Mutating an antibody Fv against a Mesorhizobium DUF1127 protein

The target is a DUF1127 domain-containing protein from an unclassified Mesorhizobium, possibly one domain of it: MLAIVREEQPAAPLRHERNPVMFDNLVSRARASMAKRRHYNRLIAEIENLSSRDLADLRADRSEMLYQIHKQIYG

The starting Fv, numbered sequentially along each chain: VH: QVHLVQSGAEVKKPGASVKVSCKASGYISADSLIHWVRQAPGQRLEWMGWILLSSGLPRYSQKFQDRVTITRDTSASTAYMELSSLRSEDTAVYYCALSRHRARTLAFTIWGQGTMVTVSS VL: DIVMTQSPDSLAVSLGERATINCKSSQNLFSSSDQKNFLAWYQQKPGQPPKLLFYWASTRASGVPDRFSGSGSGTDFTLTISSLQAEDVAVYYCHQPRTIPLTFGGGTKVEIK

Predicted complex (target, then binder):
């Protein structure tokens, strides 16, 4: 009695990523939102670093500049 | 010595956007502002806003705030002005000009050559 | 907004004669903290960008000929060309950098009579 036993070859690695266009769109929007927040935070920090002399030289009021930057970025 | 060189003339249709560049060459101090000023044919000069080149911090005329964006690229020492939702009334020469805020004058000591933007249907 | 009003709108002057350009602001341009009038003058020739002539009302910018002078205080300012030359044919603008928005006058065109 001879039994021929053949071992199954390992399956190729599965590919789990499907519909990459939808995933890429979600990631792109998340990255854009985070970049917008980083840009806003950096500009707010720059306004806070202006001295009273700097503001006078720029003909600027700190509160007005903070308001305009928020409105420009977030509407 | 600082020179300001602007991008070339543009022809646009109503509703489009235009982006004008202003490249600064030479020494650019930390307190340098690039202003954007336009002049419609036969009209007075009209200030649109500035950008502080060292930080990228912009300031806008309230008249233009909803349609104008002023940006910079520090690696190229270039400022940009983008005007959206163009109308025929936006037909003008657009200038960039330099001031240094620590000089306390806000005087425009150096001007770009101007960029003609024509908006027509 | 500070309104800048120039007079006259145009001016014809013989060579070698005196040209006088007036500028009025709707608000006081004198800063007591800086002890300066924030008023500038620009010259613009056809097809060229403006050129700075004066800042702080009466301080001459580099390279501006002595025949030009700036004067005035508060709300009333004057640019004077003592002896008009051919190369002075241009439009002249006053400008206030005291408050945002920074605003310009309507211009005064100077021509040779």

Every structure and binding outcome described here is a computational prediction, not a measurement.

We begin with heavy R100->V and H101->F. R100 has no stable contact with the target, while H101 lies against target D54, D57 and L58. The mutant is predicted to bind worse, and it has no reliable pose. A polar imidazole may suit those aspartates better than a phenyl ring, though the lost arginine could also matter.

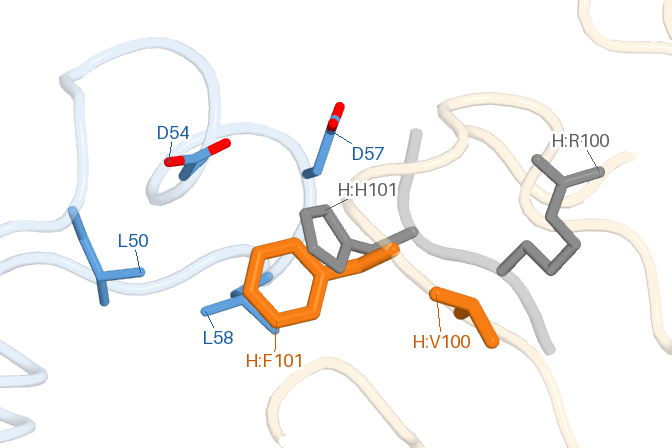
Heavy R100->V and H101->F with target D54, D57 and L58, showing old side chains in gray, new ones in orange and the target in blue. The close-ups each come from a single predicted structure, whose polar contacts are dashed; the text goes by what most predictions agree on, which may be fewer bonds.

Heavy S55->G and G56->F change two CDR-H2 residues that make no consistent target contact. Predicted binding is worse. The complex is too uncertain to explain why, although moving a glycine and adding a bulky ring could reshape the loop.

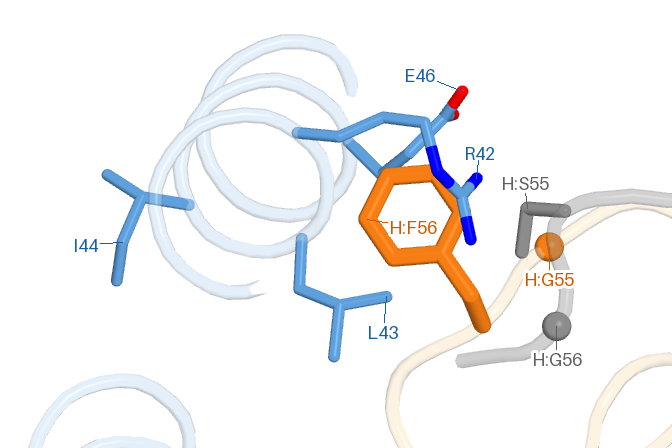
Heavy S55->G and G56->F, overlaid on the lead's pose, with target R42, L43 and E46.

Heavy L33->A shortens a side chain resting on target L58, and G56->D puts a charge at a position with no steady contact. This pair is predicted to bind far worse, with no dependable pose. Losing the leucine-to-leucine contact is a plausible cause, but so is replacing the glycine.

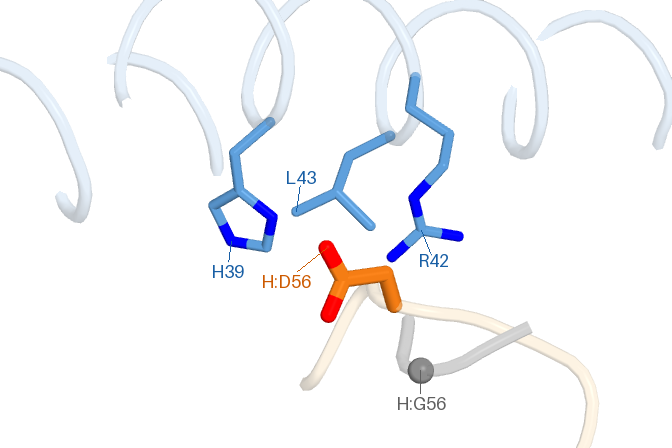
Heavy G56->D, overlaid on the lead's pose, with target H39, R42 and L43.

Next come heavy L57->F and R104->Y. L57 has no regular partner, whereas R104 forms a salt bridge with target D57 and sits near the like-charged R53. The prediction is for worse binding. The pose shifts, placing F57 against target A60, E64, M65 and Q68, and Y104 against R53 and D57. Heavy R102 gains a salt bridge to target D54, and light R98 a backbone hydrogen bond to target R59. These gains apparently fail to offset the shift and the lost charge pair at heavy 104.

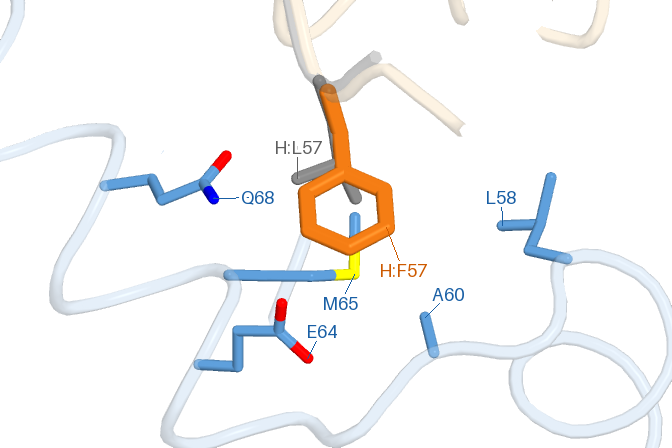
Heavy L57->F with target A60, E64, M65 and Q68, the old binder overlaid on the new pose.

Heavy S55->D and T105->E introduce acids at two positions that do not steadily touch the target. The mutant is expected to bind worse and cannot be placed with confidence. Repulsion is possible, since the target's helices here carry several acids of their own.

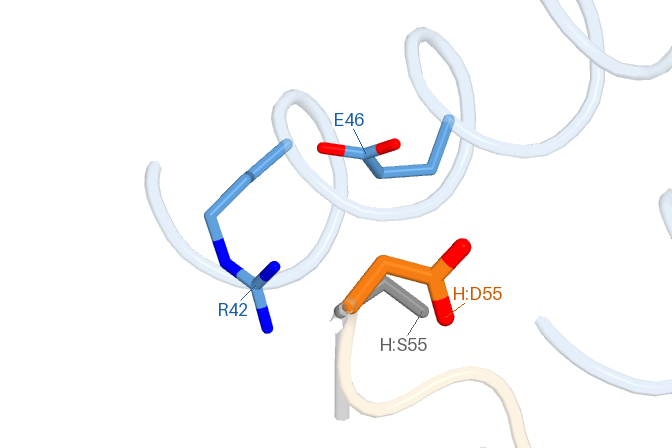
Heavy S55->D with target R42 and E46.

Heavy R59->K and R104->K both keep a positive charge. Heavy R59 only grazes the target's own R59, and R104 pairs with target D57. This mutant is predicted to bind better and becomes the current lead. K59 forms a salt bridge with target E64, while K104 keeps the bridge to D57 and remains near R53. Heavy L57 now meets target E46, and heavy Y60 hydrogen-bonds to Q72. On the debit side, heavy H101 loses touch with target D57, and light D34 comes near that same acid. The new pairing with E64 is the likeliest benefit, though neither lysine is tested alone.

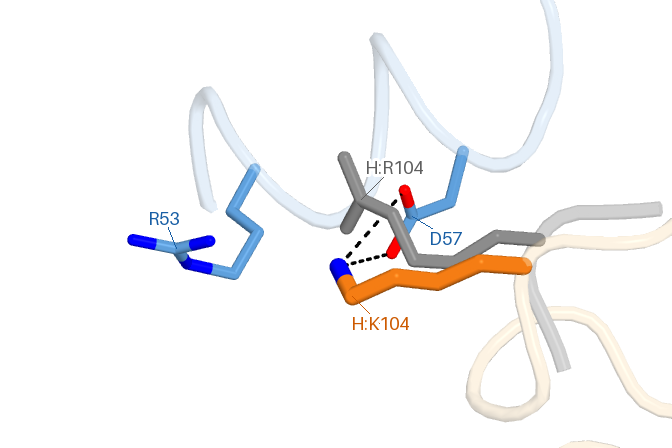
Heavy R104->K with target R53 and D57.

On this lead we try heavy L52->P and L57->H. L52 just brushes target L50, but L57 now nestles against L43, E46, I47 and M65. Binding is predicted to be worse. The Fv sits differently, with P52 on target L58 and H57 on target R59. A polar histidine probably suits the largely hydrophobic patch less well than leucine, and proline may distort the loop.

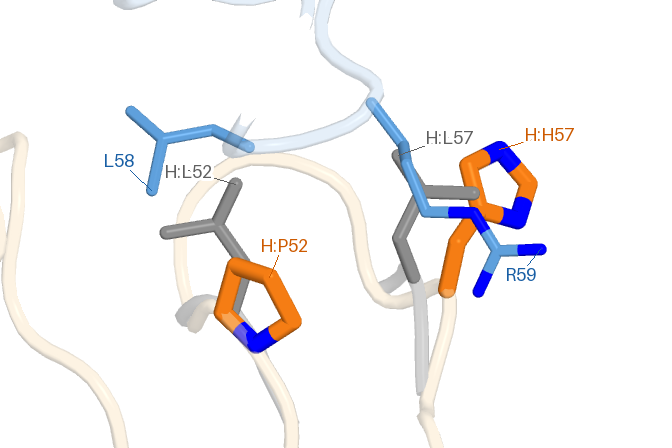
Heavy L52->P and L57->H with target L58 and R59, the old binder overlaid on the new pose.

Heavy L33->Y enlarges the residue touching target L58, and S55->D replaces a serine that now lies against target E46. The pair is predicted to bind far worse, and no trustworthy pose emerges. Tyrosine may crowd L58, while the aspartate would face another acid.

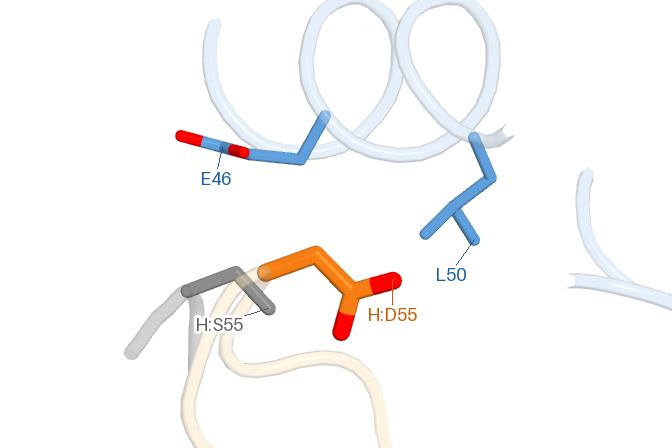
Heavy S55->D, overlaid on the lead's pose, with target E46 and L50.

Heavy K104->W replaces the salt-bridge partner of target D57, and light R98->D reverses the charge of a residue with a backbone hydrogen bond to target R59. The result is worse predicted binding. D98 does form a salt bridge with target R59, but W104 merely skims R53. Heavy Y60 and V68 gain backbone hydrogen bonds to target Q68 and Q72, while heavy H101 loses target D54 and light P97 loses its bond to R59. As with tyrosine, an aromatic at heavy 104 gives up the pairing with D57, which may outweigh the gains.

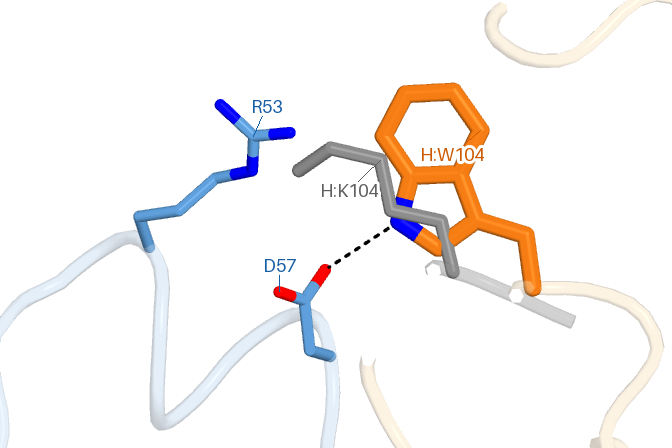
Heavy K104->W with target R53 and D57.

Heavy L52->Y and H101->F replace the leucine at the edge of target L50 and the histidine on D54 and L58. This mutant is predicted to bind worse. It adopts another pose, with Y52 against target L58 and M65, and F101 against L50, D54, D57 and L58. The rings find more surface, but perhaps only by displacing the Fv from a more favorable position.

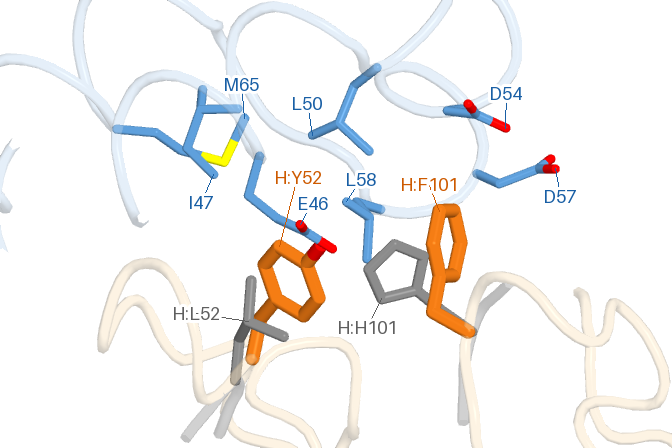
Heavy L52->Y and H101->F with target L50, D54, D57, L58 and M65, the old binder overlaid on the new pose.

Heavy L52->Y is then paired with H101->G, which removes the side chain lying on target D54 and L58. Here predicted binding is far worse, without a credible pose. Since the tyrosine is shared with the previous mutant, the steeper fall points to glycine, suggesting that heavy 101 needs some bulk.

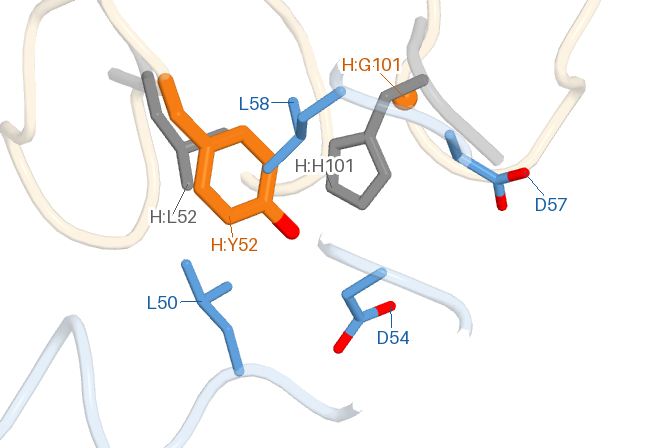
Heavy L52->Y and H101->G, overlaid on the lead's pose, with target L50, D54, D57 and L58.

Heavy S55->D, beside target E46, is combined with light F38->L, which alters a ring lying against target R59. The mutant is predicted to bind far worse and has no well-defined placement. Besides the possible clash of acids, leucine lacks the aromatic face that can favor an arginine neighbor.

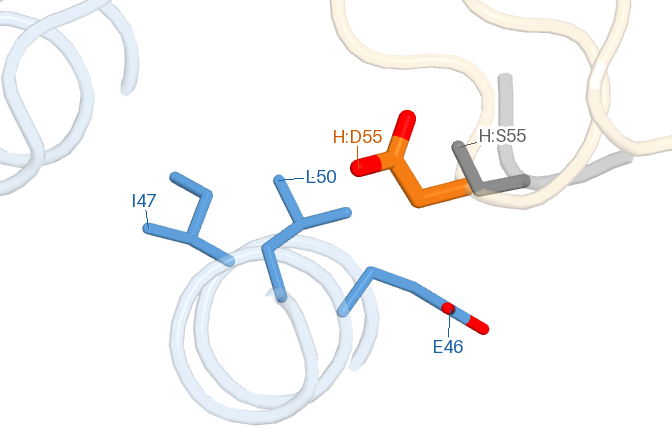
Heavy S55->D, overlaid on the lead's pose, with target E46, I47 and L50.

Heavy L57->I and L106->I change only the branching of two side chains. L57 contacts target L43, E46, I47 and M65, and L106 contacts target R59. The prediction is worse binding. I57 lies toward target M65, Q68 and I69, I106 has no lasting contact, and heavy Y60 loses its hydrogen bond to Q72. Shape seems to matter as well as hydrophobicity.

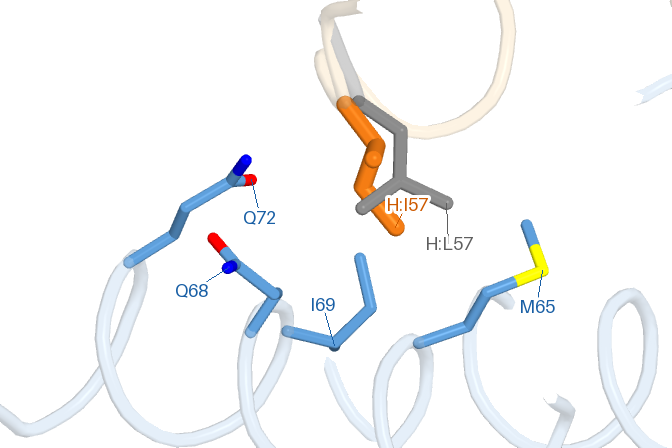
Heavy L57->I with target M65, Q68, I69 and Q72, the old binder overlaid on the new pose.

Heavy L33->R and H101->K put positive charges at two positions that touch target L58, with H101 also touching D54. Far worse binding is predicted, and the pose is unresolved. Despite the nearby aspartates, covering a leucine with charged groups is probably costly.

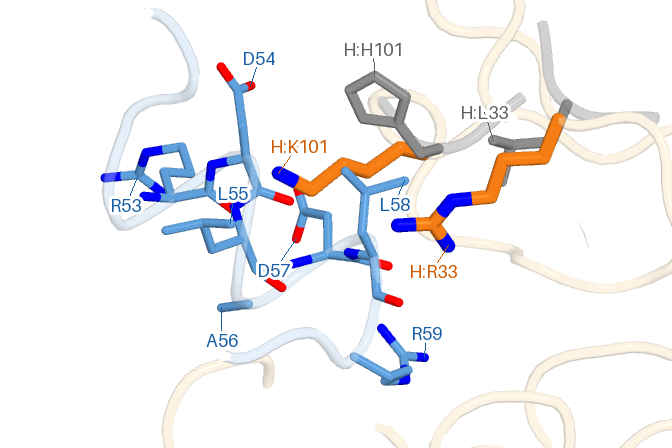
Heavy L33->R and H101->K, overlaid on the lead's pose, with target D54, D57 and L58.

Heavy L52->Y and S55->R enlarge the residues beside target L50 and E46, respectively. This mutant is predicted to bind far worse, with no convincing pose. Arginine could in principle pair with E46, but mutants with either charge at heavy 55 have lost ground. Space may be limiting, although the tyrosine could be responsible here.

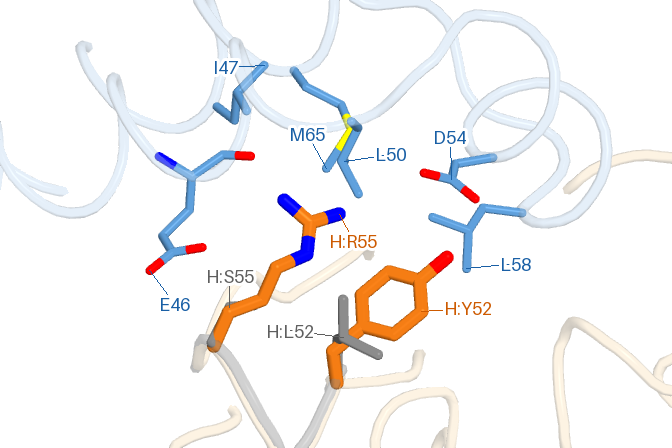
Heavy L52->Y and S55->R, overlaid on the lead's pose, with target E46, I47 and L50.

Heavy R102->K changes a residue in marginal contact with target D57, and light P97->D one with a backbone hydrogen bond to target R59. The mutant is predicted to bind better and takes over as the current lead. Light D97 keeps that hydrogen bond and adds a salt bridge to R59, while K102 only brushes target D54 and D57. Heavy H101 regains target D57, and light R98 loses its backbone bond to R59. The new salt bridge is the more likely source of the gain, though the two mutations are not separated.

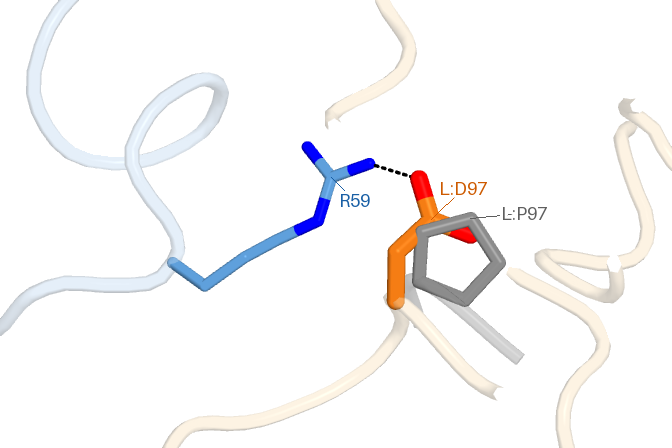
Light P97->D with target R59.

Heavy P58->A trims a residue resting on target I69, and light T99->S one that scarcely reaches target R59. Predicted binding is about the same, so the current lead stays. A58 lightly touches target M65, S99 remains peripheral, and heavy K102 gains a salt bridge to target D54. Either the changes are minor or they cancel.

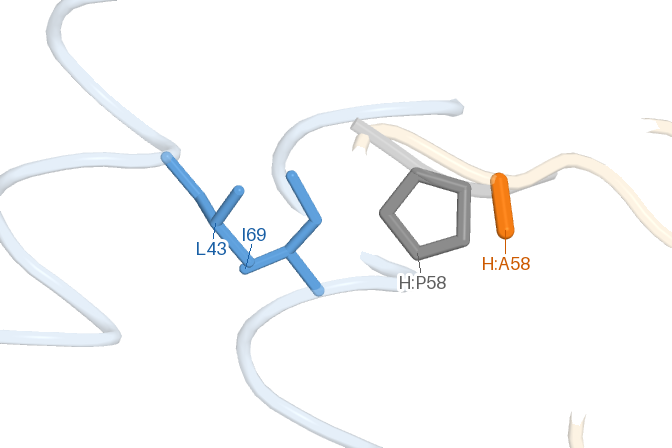
Heavy P58->A with target L43 and I69.

The best design carries heavy R59->K, R102->K and R104->K with light P97->D. It is predicted to bind far better than the starting Fv, with moderate confidence in the modelled interface.

Its sequence is: VH: QVHLVQSGAEVKKPGASVKVSCKASGYISADSLIHWVRQAPGQRLEWMGWILLSSGLPKYSQKFQDRVTITRDTSASTAYMELSSLRSEDTAVYYCALSRHKAKTLAFTIWGQGTMVTVSS VL: DIVMTQSPDSLAVSLGERATINCKSSQNLFSSSDQKNFLAWYQQKPGQPPKLLFYWASTRASGVPDRFSGSGSGTDFTLTISSLQAEDVAVYYCHQDRTIPLTFGGGTKVEIK

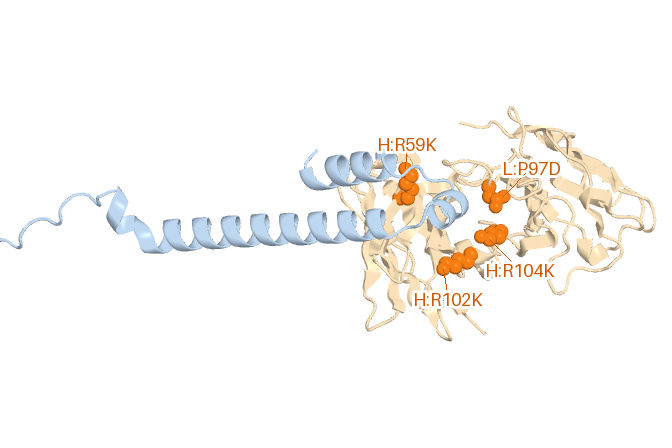
The final complex, with the target in pale blue, the binder in pale orange and the mutated side chains as orange spheres.

For this target, the predictions favor well-shaped hydrophobic contacts with a few precisely placed charges. Target L58 is covered by heavy L33, W50 and H101, the histidine also lying against D54 and D57. The patch of target L43, I47, M65 and I69 suits a leucine at heavy 57, with a small, neutral serine at heavy 55 beside R42 and E46. Lysines at heavy 59 and 104 pair with target E64 and D57, and heavy framework residues hydrogen-bond to Q68 and Q72. Target R59 is best served by an acid at light 97, with light F38, light I100 and heavy L106 around it.

The changes to avoid are aromatics at heavy 104, charges at heavy 55, tyrosine or proline at heavy 52, and replacements of heavy L33, L57 or H101. All were tested in pairs, so the blame on any single mutation remains an inference.